Designing a minibinder against Rosistilla ribonuclease HI

The surface that the binder covered on ribonuclease HI from Rosistilla was a stretch of beta sheet and the helices beside it. It offered a hydrophobic patch, a rim of polar and charged side chains, and a strand edge available for backbone pairing. All structures and outcomes here were computed, with no experimental measurements behind them.

Target sequence: MVAALPEYLLVCETRLDEEDRHHWRFSLETILGQSVVEASDHEPCDLNRLALLAVVRGLEALDGPSCVTMMCSNRYVIHGLRNGLSAWRETRFSWDHFGRMVTIPNADLWRRIDRALDIHQVSTCWLSAAFLSQGRNAARMPESRPAPLDRIRKWLAGQAVADTPTFAVA

Starting binder: SESKKEKVLSNLKKAYEKSGMSSSEKLALKFVALSAVESGIYDPVKIETYDGKEIIFDPKSGDIIIR

Backbone model:
């Protein structure tokens, strides 16, 4: 019998802050909705690299082999995981350019993701940036938010889902 | 809103029963449904999975479409 790995939800975002700086952010949560790790920072790089940083840092924050559902809105990340990574592994993260081997863009981060995929079972899902922004902001604003876990706990208990335990009281 | 919550729960259970959804897909759908209900988001939300499946949740109606 194979031992069940702990399950996490990893939500990865990029945005401009109030000073037009490019930020990455990730949130790592248990299936009960308990925050394990949240982190964000700004870095002077393009949005695709920024999105990869969120994914890399989120996966590396796990302290042991896990099952991860990763959600983001960046198509470059999704496309690379879906279509690119297997080919890049075969070419050691390089491709032939007129007889020379040239490193792919962001090879450093793709190598870190590849190592994380050897440890964790990762499934990816795309969600719109607008939804991720609105949902996360609304959930974090106390005035517009119901009692933290009470409402969610009652809603989940009404589902009778055996593989989803009741949220802990905050 | 209790009627809306109950309809969403019923439709979620139907979606779990009708589809061959993976644990990951069910978790993502649950996250979307909870976030939408708690945040008052009324526009339909689409989840695209790794294998190209689309899961659409309509918070107004509580309908879930898998295609």
């Amino acid at each position: 019998m194979v031992a069940a790995l702990p399950e996490y939800l990893l939500v990865c975002e990029t945005r401009l802050d109030e000073e037009d700086r490019h930020h990455w952010r990730f949130s790592l949560e248990t299936i009960l909705g308990q925050s394990v790790v949240e982190a964000s920072d700004h870095e002077p790089c393009d949005l695709n690299r920024l999105a990869l940083l969120a994914v890399v840092r989120g996966l590396e924050a796990l302290d042991g082999p896990s099952c991860v559902t990763m959600m983001c809105s960046n198509r470059y990340v999704i496309h690379g995981l879906r279509n690119g990574l297997s080919a890049w592994r075969e070419t050691r993260f390089s491709w032939d350019h007129f007889g020379r081997m040239v490193t792919i863009p962001n090879a450093d981060l793709w190598r870190r993701i590849d190592r994380a995929l050897d440890i964790h079972q990762v499934s990816t899902c795309w969600l719109s940036a607008a939804f991720l922004s609105q949902g996360r902001n609304a959930a974090r604003m106390p005035e517009s938010r119901p009692a933290p876990l009470d409402r969610i706990r009652k809603w989940l208990a009404g589902q009778a889902v055996a593989d989803t335990p009741t949220f802990a009281v905050a | 809103s209790e009627s809306k919550k109950e309809k969403v729960l019923s439709n979620l259970k139907k979606a779990y029963e009708k589809s061959g959804m993976s644990s990951s897909e069910k978790l993502a759908l649950k996250f979307v449904a909870l976030s939408a209900v708690e945040s008052g988001i009324y526009d339909p939300v689409k989840i695209e999975t790794y294998d190209g499946k689309e899961i659409i949740f309509d918070p107004k109606s509580g309908d879930i479409i898998i295609r």

The 67-residue binder laid its second helix across the patch and paired its first strand with the target's around T124 and W126. Each step made one substitution in the binder and was compared with the baseline, the best design up to that point.

Step 1. When it came to S24K, predicted binding got much worse. Binder S24, in the second helix, had rested against target T69 and hydrogen-bonded to it. With lysine, no reliable bound arrangement emerged, which suggests that a long, charged side chain did not fit where the small hydroxyl had.

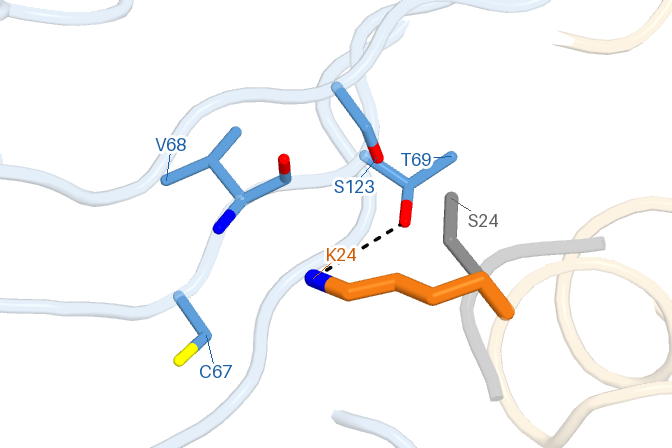
S24K with target C67, V68, T69 and S123, showing the old side chain in gray, the new one in orange and target residues in blue. Dashes in these pictures mark polar contacts in a single prediction; the text goes by what most predictions agree on, which may be fewer bonds.

Step 2. All told, the F31D variant was predicted to bind far more weakly. Binder F31, midway along the same helix, had lain on the target's L9, V11 and M71. Aspartate left the placement of the binder uncertain, probably because it removed a large nonpolar surface and brought a charge to a greasy patch.

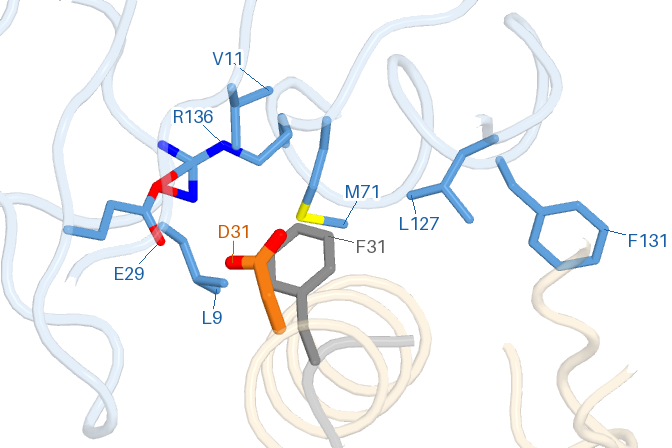
F31D with target L9, V11, E29 and M71.

Step 3. With I47M, binding was expected to stay level with the baseline. This binder strand position traded contact with target C125 for L127, and the pose moved so that binder K46 made backbone hydrogen bonds with target S128. Either hydrophobic side chain seemed acceptable, and isoleucine stayed.

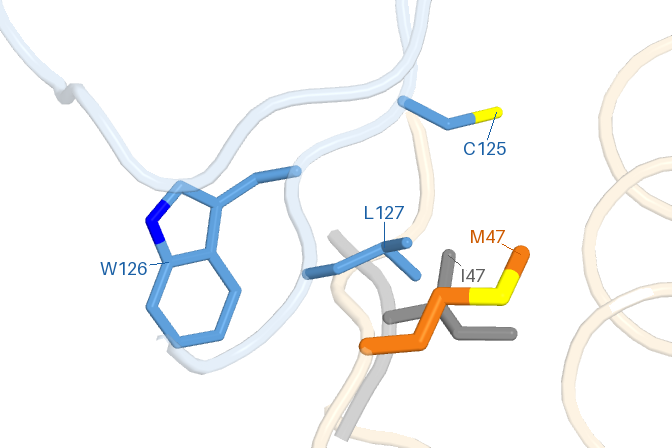
I47M beside target C125, W126 and L127.

Step 4. For S24Q, modelled binding got worse. As with lysine, the serine's hydrogen bond to target T69 gave way to an uncertain pose. Glutamine is neutral and can form hydrogen bonds, so length looked like the problem the two replacements shared.

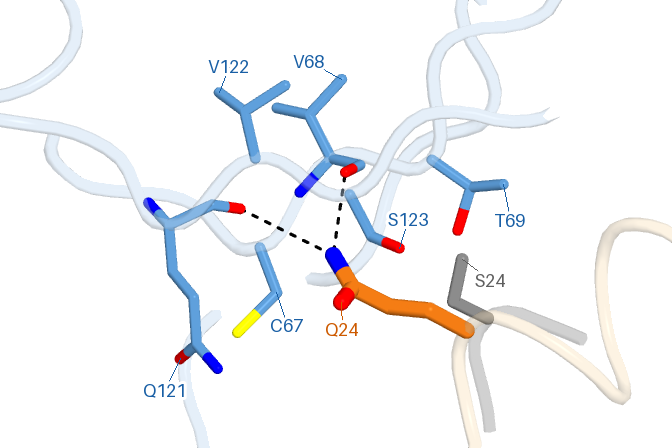
S24Q near target T69, Q121, V122 and S123.

Step 5. The V32L variant was predicted to bind much more weakly. Binder V32, in the second helix, had touched target F131, and the leucine version could not be placed with confidence. Both residues are hydrophobic, so the likely cause was a space too tight for leucine's extra carbon and different branching.

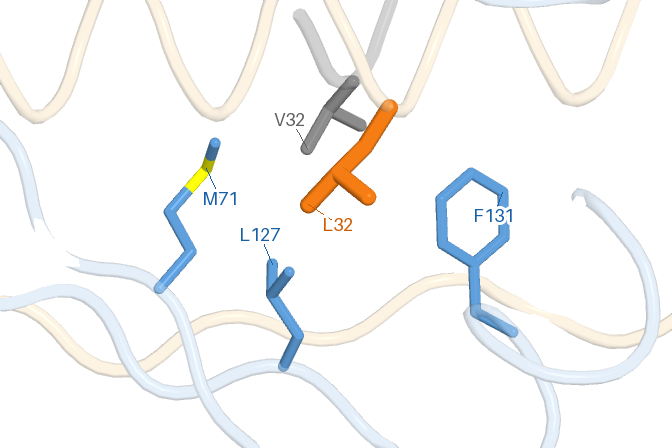
V32L with target M71, L127 and F131.

Step 6. With F31W, binding was expected to increase over the baseline. Tryptophan kept the contacts with target L9, V11 and M71, extended to L127, F131, L132 and R136, and hydrogen-bonded to E29. Its larger ring system apparently filled the patch better while offering an NH to the acidic rim. F31W became the baseline.

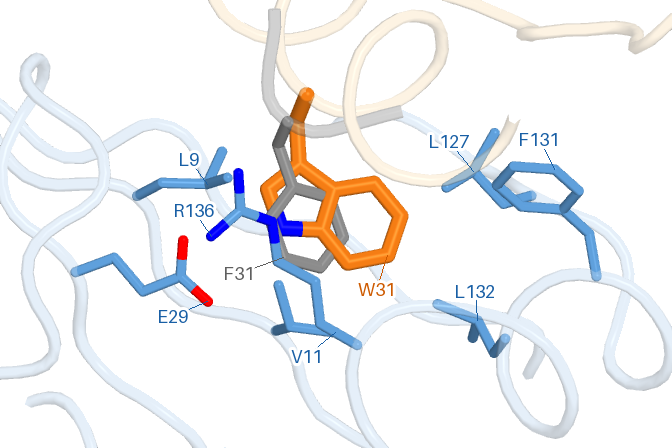
F31W among target L9, V11, E29, L127, F131, L132 and R136.

Step 7. When it came to W31I, predicted binding fell sharply. The tryptophan's broad contact and its bond to target E29 were gone, and no dependable pose remained. Hydrophobicity alone seemed insufficient at a site that had accommodated two large, flat aromatics.

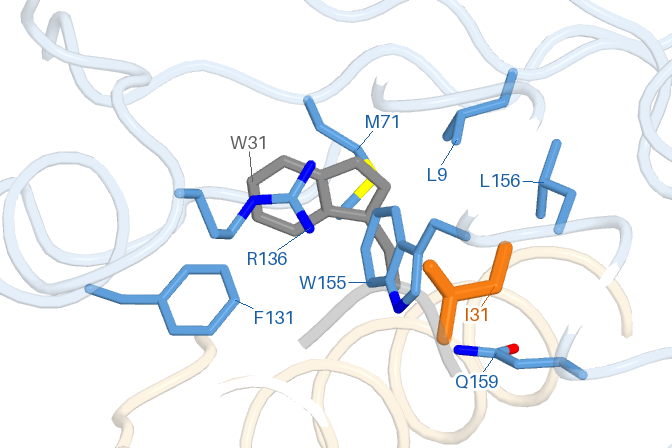
W31I with target L9, M71, F131 and R136.

Step 8. Overall, the I41Y variant was predicted to bind more strongly. In the baseline, this residue in the loop after the binder's second helix touched only target Q134, whereas tyrosine also reached A130 and F131. Wider coverage of that target helix plausibly outweighed the loss of a hydrogen bond between binder Y50 and target R82. I41Y joined F31W in the baseline.

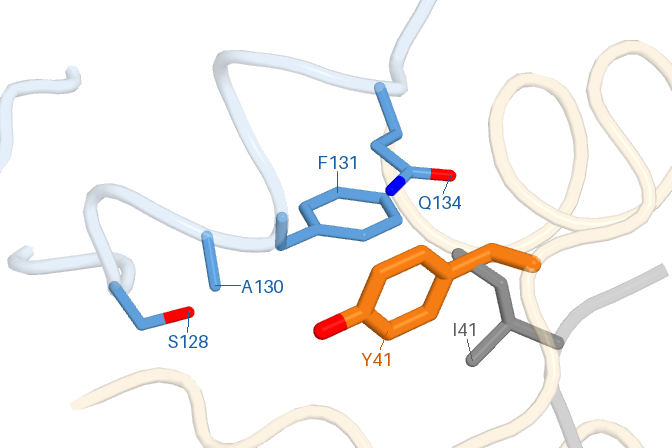
I41Y beside target S128, A130, F131 and Q134.

Step 9. With E38D, binding was expected to hold level. Binder E38, late in the second helix, had formed a salt bridge with target R153, but the shorter aspartate found no lasting partner. Binder K30 also lost touch with target L156. These contacts apparently contributed little, and the baseline was unchanged.

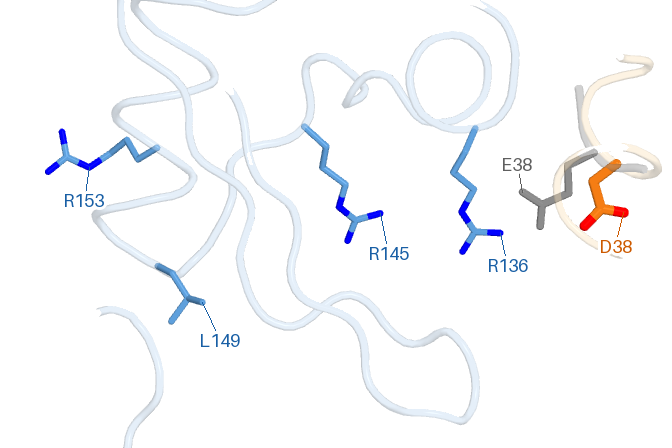
E38D with target R136, R145, L149 and R153.

Step 10. For Y41F, computed binding got worse. Phenylalanine still met target A130 and F131 but no longer Q134. The binder shifted, gaining contacts with target T69, W126 and S128 and losing one with W155. Since only a hydroxyl had been removed, tyrosine's polar tip seemed to matter, although it had shown no hydrogen bond to the target.

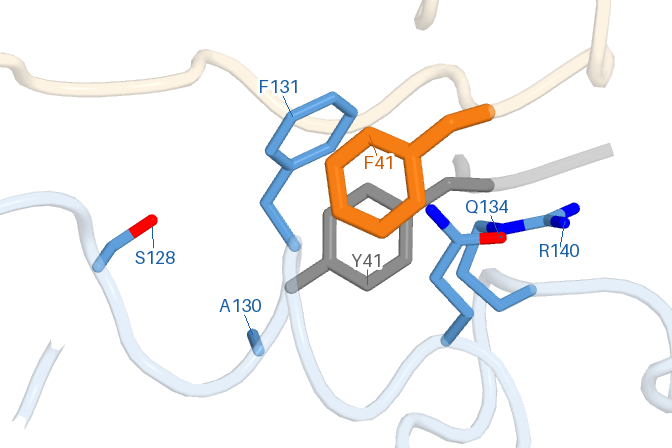
Y41F near target A130, F131 and Q134.

Step 11. All told, the L27Y variant was predicted to bind no differently. Leucine, in the binder's second helix, had touched target E7 and I31. Tyrosine kept both, reached target L9 and hydrogen-bonded to E7. However, the pose moved, binder S23 lost its own bond to E7, and binder K30 left target L156. Gains and losses may have cancelled, and leucine stayed.

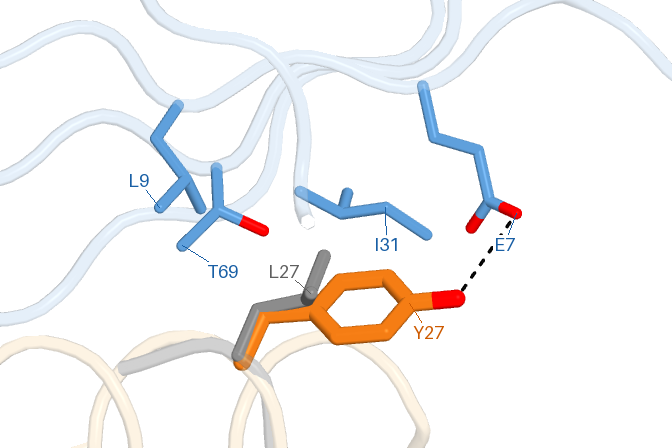
L27Y with target E7, L9, I31 and T69.

Step 12. With A36M, binding was expected to decrease relative to the baseline. Both side chains at this helix position touched target F131, but with methionine, binder Y41 lost target A130 and binder S23 lost its hydrogen bond to target E7. The added bulk probably disturbed the fit without winning a new partner.

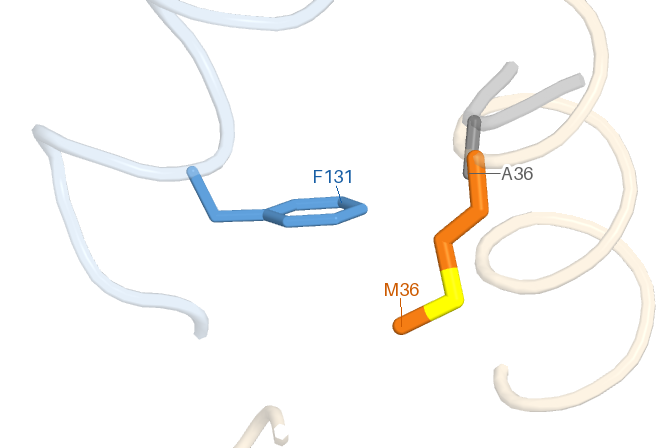
A36M beside target F131.

Step 13. When it came to S35N, predicted binding stayed where it was. Serine, in the binder's second helix, had only grazed target F131, and asparagine brushed G135 and R136 as well. Such light contact seemed to count for little, and the substitution was dropped.

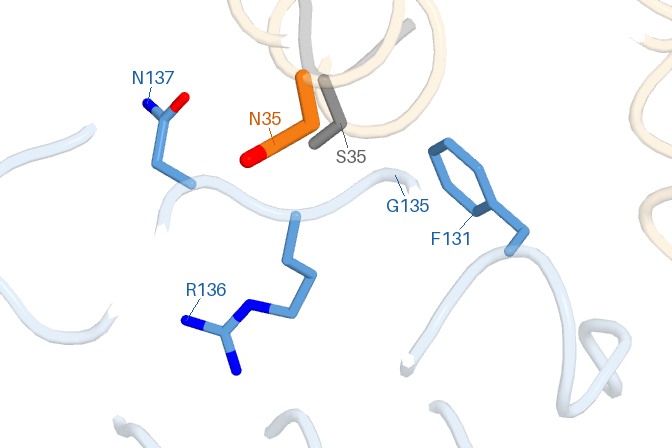
S35N near target F131, G135, R136 and N137.

Step 14. The T49M variant was predicted to bind about as well as the baseline. This binder strand position kept its backbone hydrogen bond to target R82, an interaction that needs no particular side chain. Methionine added contact with target C125, and further contacts appeared at target W155 and S123, but they brought no clear benefit. Threonine stayed.

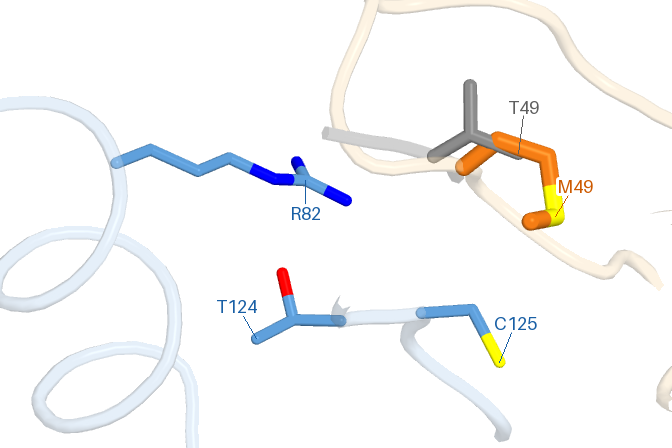
T49M with target R82, T124 and C125.

Step 15. With K5I, binding was expected to remain level. Lysine and isoleucine, in the binder's first helix, both leaned on target I152, and binder L27 picked up target L9. Lysine's hydrocarbon stem may already have supplied what this spot could use, and it was retained.

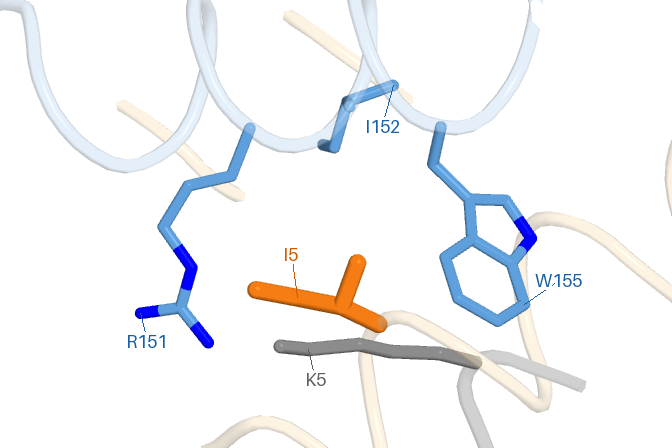
K5I beside target R151, I152 and W155.

Step 16. For K30Y, modelled binding was about the same. Lysine, in the binder's second helix, had touched target L156 and hydrogen-bonded to the backbone of target I31. Tyrosine gave up that bond and lay against target I152, R153 and L156. Other contacts in this region rearranged, including a new salt bridge from binder E6 to target R151. The exchange appeared even, and lysine stayed.

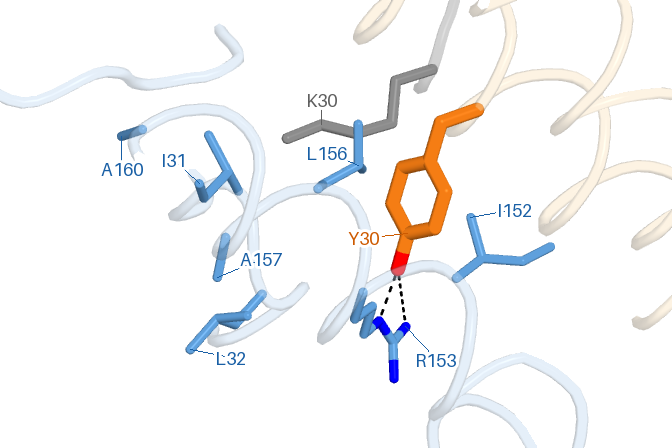
K30Y with target I31, I152, R153 and L156.

Step 17. The W31D variant was predicted to bind far more weakly. Of the tryptophan's hydrophobic partners, aspartate kept only target L9, and the binder shifted. Salt bridges formed with target R136 and R140, but the carboxylate also sat near the like charge of target E29. The new ion pairs evidently could not make up for that repulsion and the uncovered patch.

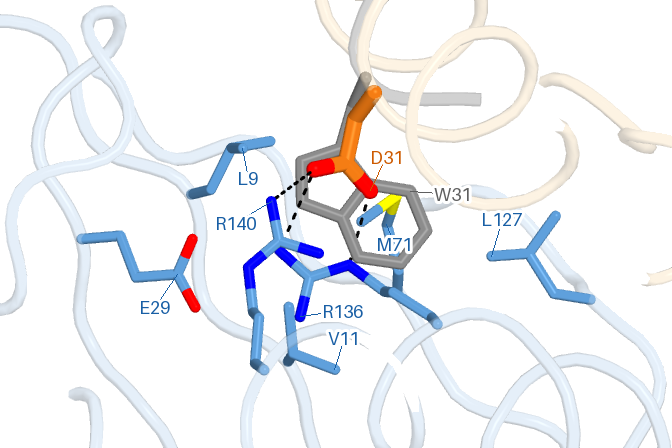
W31D among target L9, V11, E29, M71, R136 and R140.

Step 18. With Y50Q, binding was expected to increase over the baseline. Tyrosine, in the loop after the binder's first strand, had rested against target R82. Glutamine instead hydrogen-bonded to both the backbone and the side chain of target T124, and restored the backbone pairing seen there in the starting design. Binder T49 also gained contact with target C125. A slimmer, polar side chain likely secured the end of the paired strands, and Y50Q was kept.

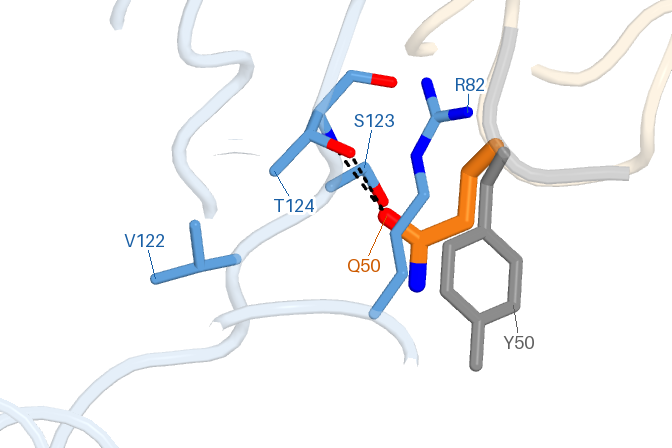
Y50Q with target R82, V122, S123 and T124.

The best design overall was F31W+I41Y+Y50Q. It had a confidently modelled interface and was predicted to bind far better than the starting binder.

Final binder: SESKKEKVLSNLKKAYEKSGMSSSEKLALKWVALSAVESGYYDPVKIETQDGKEIIFDPKSGDIIIR

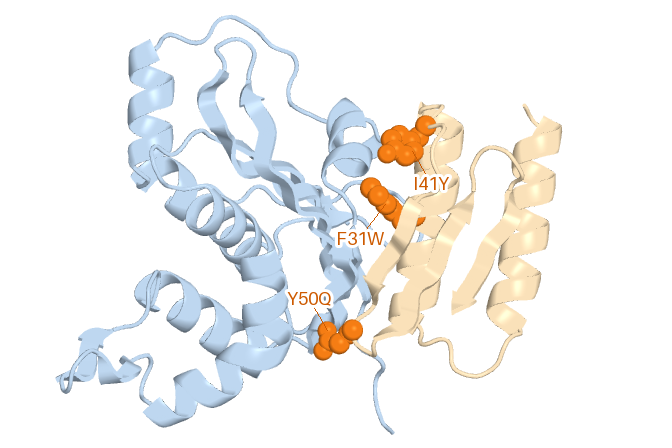
The final complex, with the target in pale blue, the binder in pale orange and the side chains that differ from the start as orange spheres.

For this target, the predictions favored a large aromatic at binder position 31, with tryptophan best at covering the hydrophobic patch while bonding to target E29. They favored tyrosine at binder position 41, against target F131 and Q134, and glutamine at position 50, bonding to target T124. Alongside these, binder E48 paired with the backbone of target W126 and formed a salt bridge with target R75, though it was never varied.

The predictions also favored keeping side chains small at close approaches: binder S24 against target T69, and binder V32 and A36 against target F131. Binder positions 5, 27, 30, 35, 38, 47 and 49 each tolerated the one alternative tried, without clear gain. The changes to avoid were added bulk at 24, 32 or 36, loss of the hydroxyl at 41, and a smaller aliphatic or acidic side chain at 31.